Designing a minibinder against a Desulfovibrio Rrf2 family protein

The starting design is a 67-residue minibinder with three helices: SKYKRLGKDLLKKWIKNKKGLDLDDEIIDLIFDAAVAAMSGDEKKQKKLRKKARKKIKEEIKKKLAS

Its target is an Rrf2 family protein from Desulfovibrio: MKLSAKTRYAARILFYMAKHVMNEPISSNLLAAKTGISSQFIEQILRQLRLAGITGSVRGAKGGHILLRKPEELTFGCIVKLMEGGIELAGCLENPRNCSRFGDCAVRKAWESLQGTLDGALESITMEDLLRDKELFSAL

Structure prediction before any mutation:
Amino acid sequence: MKLSAKTRYAARILFYMAKHVMNEPISSNLLAAKTGISSQFIEQILRQLRLAGITGSVRGAKGGHILLRKPEELTFGCIVKLMEGGIELAGCLENPRNCSRFGDCAVRKAWESLQGTLDGALESITMEDLLRDKELFSAL
Amino acid sequence: SKYKRLGKDLLKKWIKNKKGLDLDDEIIDLIFDAAVAAMSGDEKKQKKLRKKARKKIKEEIKKKLAS
């Protein structure tokens, strides 16, 4: 399996922040050093996380970034949606009544099952679940 | 069959394009077979295959975050 670089980096940033003391700001430089992400990429990702309300910023010499969501509330599905733009499958799955090409309920059921299986898996994987993995915690 | 393999290839490309995930063929097989079970009304098989797909996806995410 391959993840986009942006999604993988966002997940590593959030993992480190959730592993760290939640109430202490973490500088972009420290995050870059601990995650191995380039300064250019990390600033882009942190901006997106902040705009989405997942992280906040604290100003000043001891400022930095803080996590605003609990690890059990941060799903991998949320990260994918934020980083990949959240594009749905077919338009008829978003609005079934407008699907003139798919009058067959069997085809619609197949597409709904595909989307439900994938999205259900992504939404069931929380940052807390990842933190509890002993091998991943040691590696990151 | 020829159509099953084509359907799986299209699904893989579609997920990569829409979700940014390049899933292994094993995971694609599970997702595809769960959808076939849904079309047949086989809820027990659908649920079983979904559970397996979820487990595999979680394992792969952990591997990719660690690498």

Binder helices 1 and 2 rest against a hydrophobic stretch that includes target Leu114 and Leu118, and the loop between them forms backbone hydrogen bonds with target Lys2 and Ser4. Helix 3 runs past target Ala121 and Ile125 and ends beside target Ala11 and Arg12. All structures and binding effects here are computed, not measured, and may be mistaken.

1. Does L21M weaken the interaction between binder and target? No, the predicted interaction tightens, and this variant becomes the current lead. In the binder's first loop, Met21 touches target Leu3 and Leu122, just as leucine did. The partners alone do not explain the gain, though a flexible, unbranched side chain may fit between them more easily.

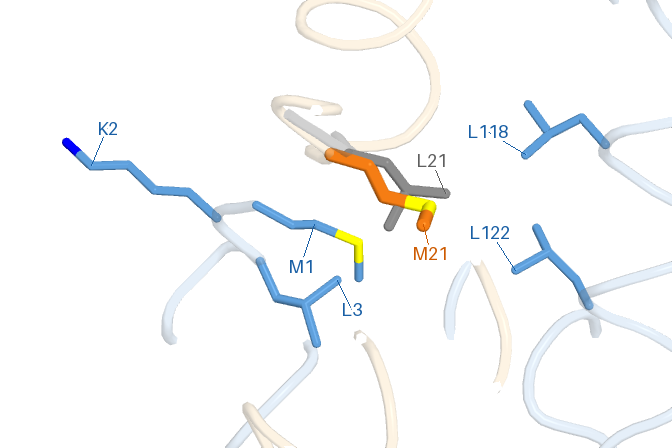
L21M is shown with the old side chain in gray, the new one in orange, and target residues, including Leu3 and Leu122, in blue. These views use one predicted model apiece and draw its polar contacts as dashes; the description keeps to bonds found in a majority of the models.

2. Following F32W and I57L, how does the binder compare with the current lead? It is predicted to bind better, and both mutations are kept. On helix 2, Phe32 only grazed target Leu114, and tryptophan finds no lasting partner. On helix 3, Leu57 stays against target Ala121, while binder Lys58 gains a hydrogen bond to the backbone of target Ser124. Helix 3 may sit better, but neither mutation can be credited alone.

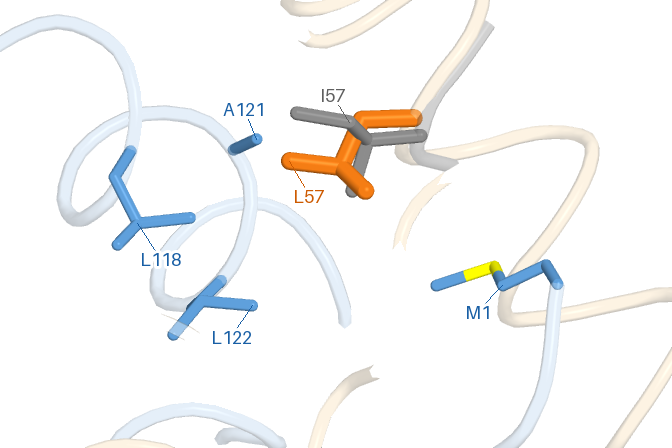
I57L is shown with target Leu118, Ala121 and Leu122.

3. Is binding preserved in the variant with W14Q and D22Y? No, predicted binding is reduced. In the current lead, Trp14 on helix 1 lies against target Trp111, whereas glutamine merely brushes target Leu89, and the binder shifts position. Tyr22 keeps the loop's backbone bond to target Lys2, so losing the large aromatic ring at position 14 is the likelier cause.

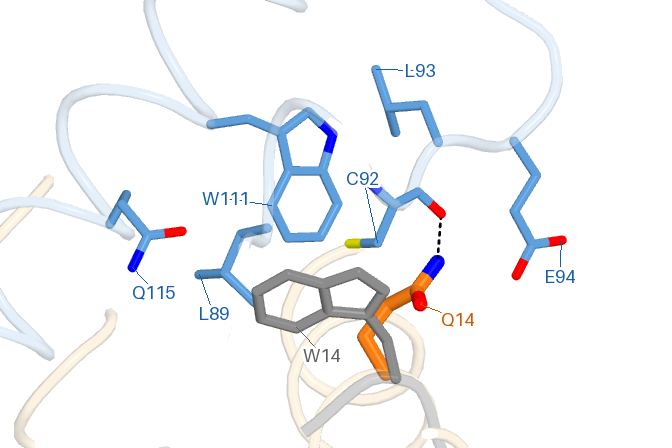
W14Q is shown with target Leu89, Trp111 and their neighbors.

4. Should the variant with L6A and Q46E be considered a downgrade? Yes, it is a predicted downgrade. Position 6 on helix 1 has no stable target contact either way, and Glu46 on helix 3 still hydrogen-bonds to target Ser113. Binder Arg50 loses its bond to that serine's backbone, but the contacts offer no clear explanation.

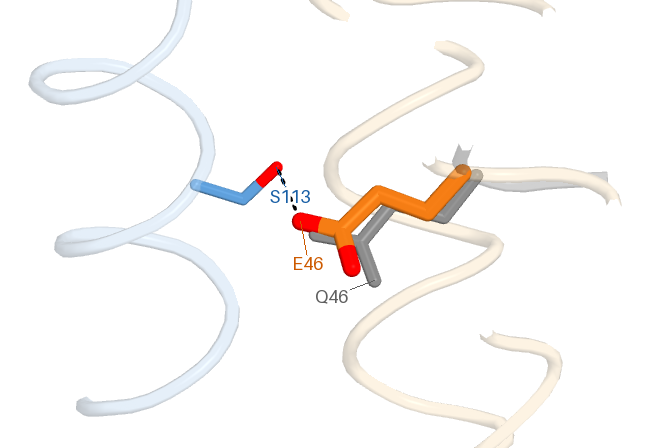
Q46E is shown with target Ser113.

5. Do L65I and S67D weaken the interaction? Yes, they are predicted to weaken it. Near the end of helix 3, Leu65 nestles among target Leu3, Ala11, Phe76 and Phe137, and isoleucine holds on to only the alanine. The binder's last residue bonds through its backbone to target Arg12 as either serine or aspartate. This suggests a poorer fit at position 65, although the added charge may also matter.

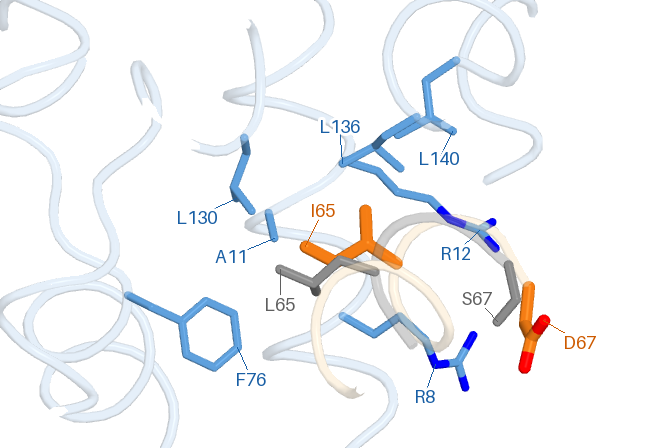
L65I and S67D are shown with target Ala11, Arg12 and Phe76.

6. Following R50H and I61F, how does the binder compare with the current lead? It is expected to bind worse. On helix 3, His50 stays near target Thr117 but lacks arginine's bond to target Ser113. The bulkier Phe61 leaves target Met1 and Ile125 for target Leu3, Ala11 and Leu130. Binder Gly20 also loses its backbone bond to target Ser4, so the ring may be displacing the target's N-terminus.

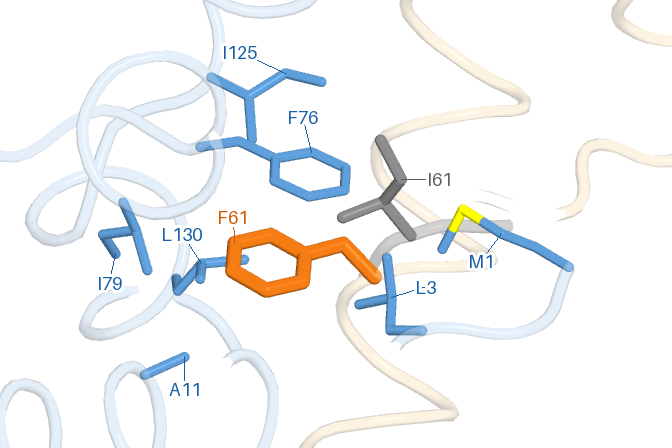
I61F is shown with target Met1, Leu3, Phe76 and Leu130.

7. Is binding preserved with K58V and K62Q? No, predicted binding falls sharply. On helix 3, Val58 still touches target Ile125 but cannot make lysine's hydrogen bond to target Ser124. Gln62 remains beside target Asp133 without the charge needed for a salt bridge. Losing these polar links plausibly explains the drop, though their shares cannot be separated.

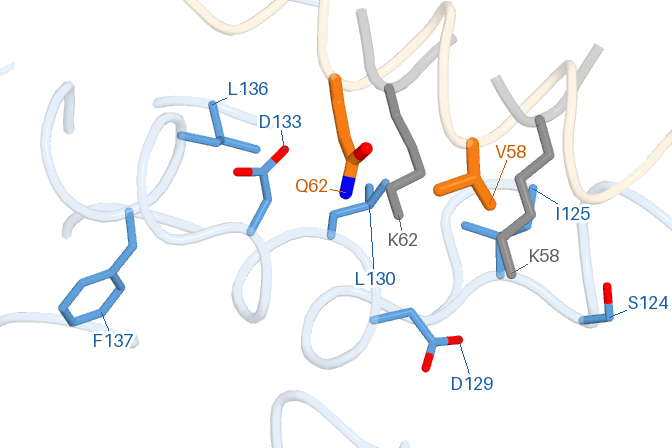
K58V and K62Q are shown with target Ser124, Ile125 and Asp133.

8. Should the variant with K19I and G20V count as a downgrade? Yes, the prediction is a downgrade. At the end of helix 1, Lys19 lies along target Val80 and Leu118 and forms a salt bridge with target Asp119. Isoleucine touches target Val80 and Ile87 and gives up the bridge. Val20 keeps the loop's backbone bond to target Ser4, so the lost charge pair is a reasonable suspect.

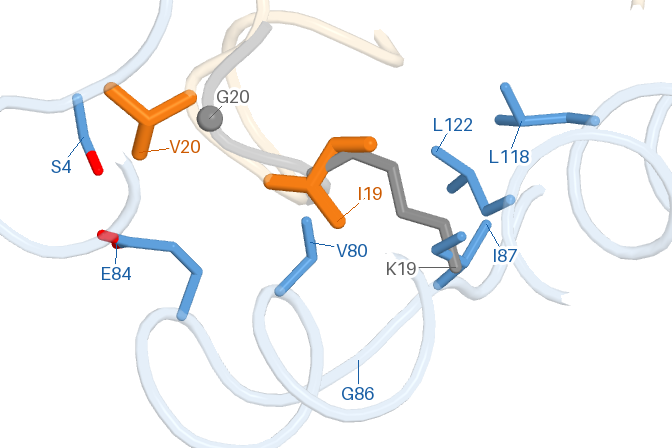
K19I and G20V are shown with target Ser4, Val80, Glu84 and Ile87.

9. Do K62E and L65R weaken the interaction? Yes, the predicted weakening is large. No reliable bound arrangement emerges, so the new contacts are unknown. Judging from the current lead, binder Glu62 would face the like charge of target Asp133, and binder Arg65 would bring a charge into leucine's hydrophobic pocket.

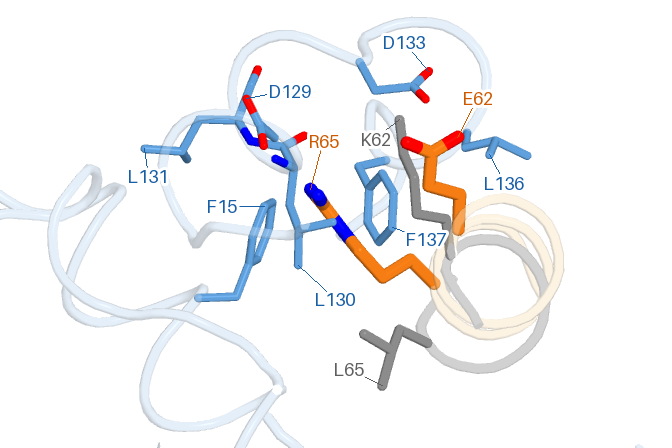
K62E and L65R are laid onto the earlier design's pose, with target Phe15, Asp133 and Phe137.

10. Following L65V alone, how does the binder compare with the current lead? It is predicted to bind far worse. Binder Val65 reaches target Ala11 but no longer target Leu3, Phe76 or Phe137, and binder Arg54, Lys58 and Lys62 lose contacts too. This step isolates position 65, where a shorter, beta-branched side chain seems unable to anchor the end of helix 3.

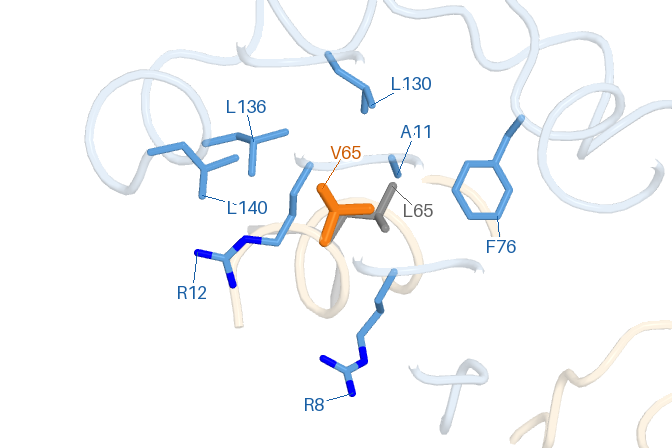
L65V is shown with target Ala11, Phe76 and Leu130.

11. Is binding preserved with D24E and E60Y? No, modelled binding is greatly reduced. In the binder's loop, Glu24 keeps aspartate's charge but loses its hydrogen bond to the backbone of target Met1. On helix 3, Tyr60 still touches that methionine and adds bonds to the backbone of target Lys2 and Leu3, while binder Leu23 loses contact with target Met1. The ring may disturb the loop's hold on the target's N-terminus.

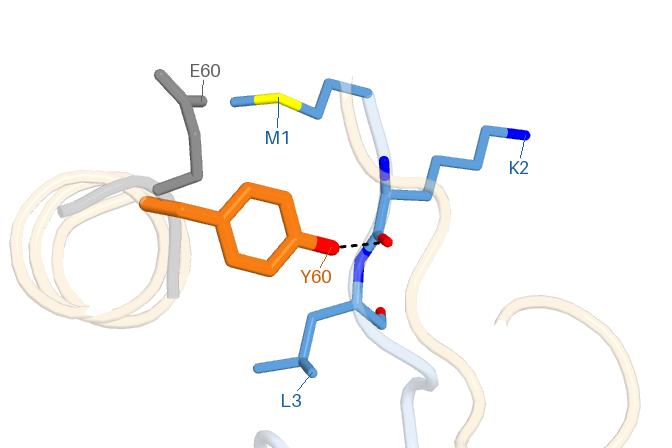
E60Y is shown with target Met1, Lys2 and Leu3.

12. Is the variant with K19I and G20D a downgrade from the current lead? Yes, it is a computed downgrade. Binder Ile19 again forfeits the salt bridge to target Asp119. In the loop, Asp20 loses glycine's backbone bond to target Ser4 and sits near the like charge of target Glu84. Both changes look unfavorable, and K19I is not tested on its own.

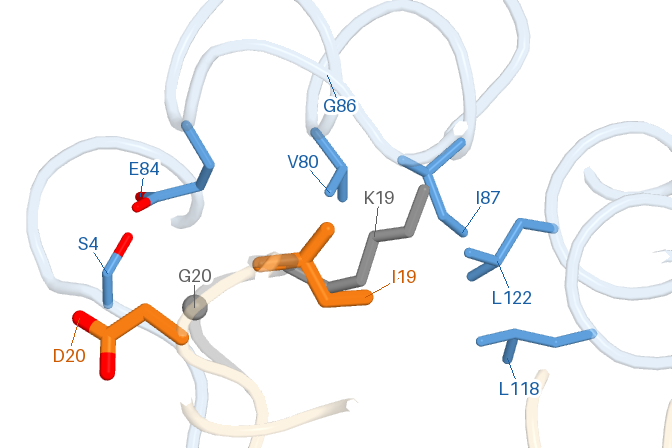
K19I and G20D are shown with target Ser4, Val80 and Glu84.

13. Do A53L and K64D weaken the interaction? No, the predicted interaction tightens, and both join the current lead. On helix 3, Ala53 hardly reached target Thr117, whereas leucine rests on both target Thr117 and Ala121. Asp64 trades lysine's hydrogen bond to the backbone of target Met1 for one to target Leu3, and adds a salt bridge with target Arg8. Fuller packing and complementary charge could each contribute.

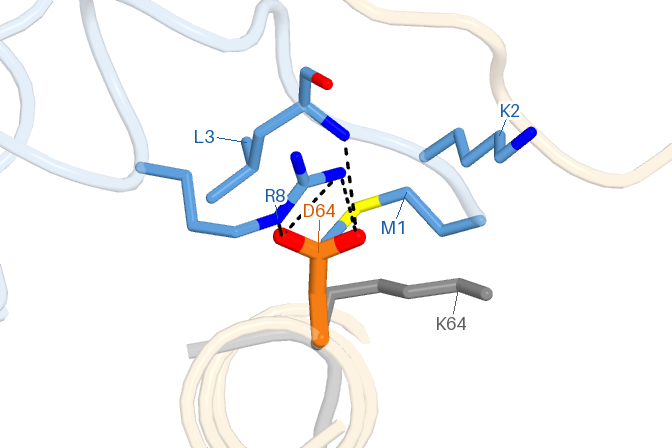
K64D is shown with target Met1, Leu3 and Arg8.

14. Following W14A and L65R, how does the binder compare with the current lead? It is expected to bind far worse. Binder Trp14 now lies against target Glu88 and Leu89 and hydrogen-bonds to the latter's backbone, while alanine touches only target Trp111. Binder Arg65 abandons target Arg8, Ala11 and Arg12 for target Phe15, and binder Leu57 loses its packing. Anchors on helices 1 and 3 appear to fail together.

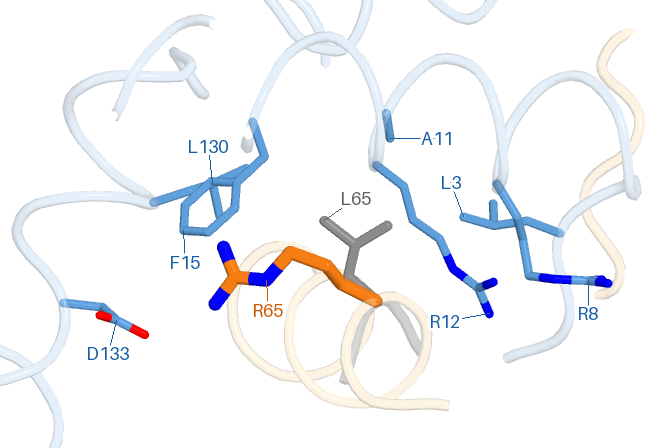
L65R is shown with target Arg8, Ala11, Arg12 and Phe15.

15. Is binding preserved with L11V and L57Y? No, predicted binding drops steeply. On helix 1, Val11 keeps leucine's contact with target Leu114. On helix 3, Tyr57 retains target Leu122 and Ile125 but exchanges target Ala121 for Met1. Tyrosine may be too bulky for this site, although looser packing by the smaller valine cannot be excluded.

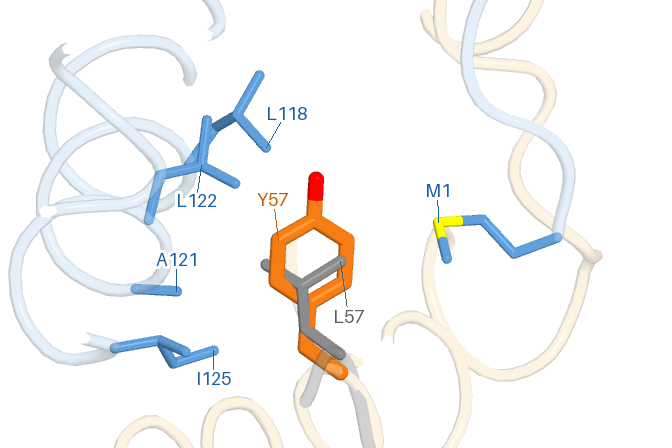
L57Y is shown with target Met1, Ala121, Leu122 and Ile125.

16. Should the variant with I31V and M39L be considered a downgrade? No, it is predicted to be essentially a lateral move, and the current lead stays. On helix 2, Val31 still meets target Thr117 and Leu118, and Leu39 still meets target Ala110 and Ser113. These sites seem to tolerate modest hydrophobic exchanges.

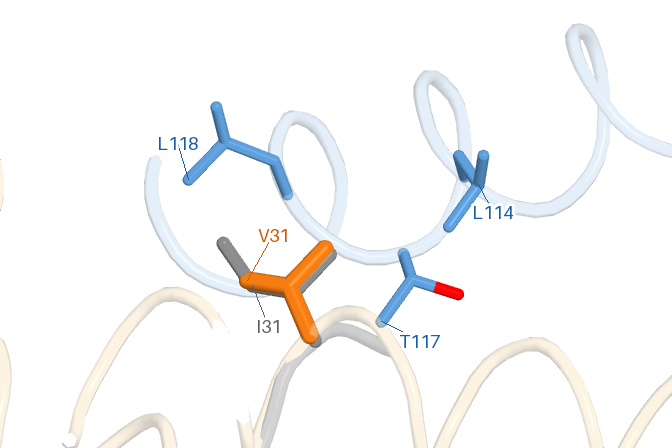
I31V is shown with target Leu114, Thr117 and Leu118.

The best design carries L21M, F32W, A53L, I57L and K64D. Its interface is modelled with confidence, and it is predicted to bind far better than the start.

Its sequence is: SKYKRLGKDLLKKWIKNKKGMDLDDEIIDLIWDAAVAAMSGDEKKQKKLRKKLRKKLKEEIKKDLAS

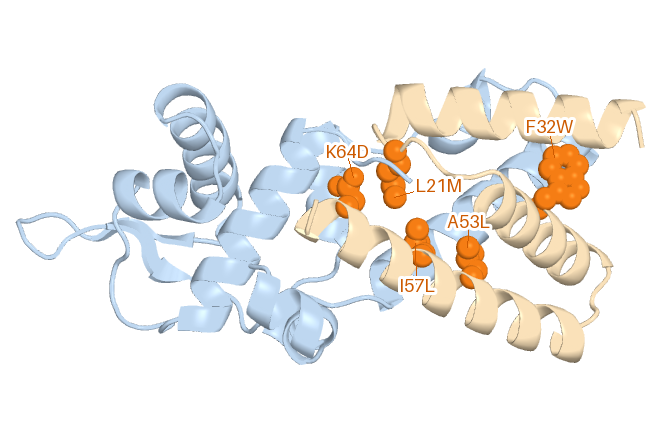
The final complex is shown with the target in pale blue, the binder in pale orange, and side chains that differ from the start as orange spheres.

The predictions favor a binder that covers this target's hydrophobic surface with closely fitting side chains. On helix 3 these are Leu53, Leu57, Ile61 and Leu65, joined by Met21 in the loop and the large aromatic Trp14 on helix 1. The evidence is most direct for Met21 and Leu65, since the others were changed only in pairs. Around this core, the favored design matches charges, with binder Lys19 facing target Asp119, binder Lys62 facing target Asp133, and binder Asp64 facing target Arg8. Binder Gly20, Asp22 and Asp24 hold the backbone of the target's N-terminus through hydrogen bonds.

The predictions argue against beta-branched or charged residues at binder position 65. Less directly, they disfavor aromatic rings at 57, 60 and 61, a smaller residue at 14, replacing Gly20, and removing the positive charge at 19 or 62. Positions 31 and 39 appear to leave some freedom among similar hydrophobic side chains.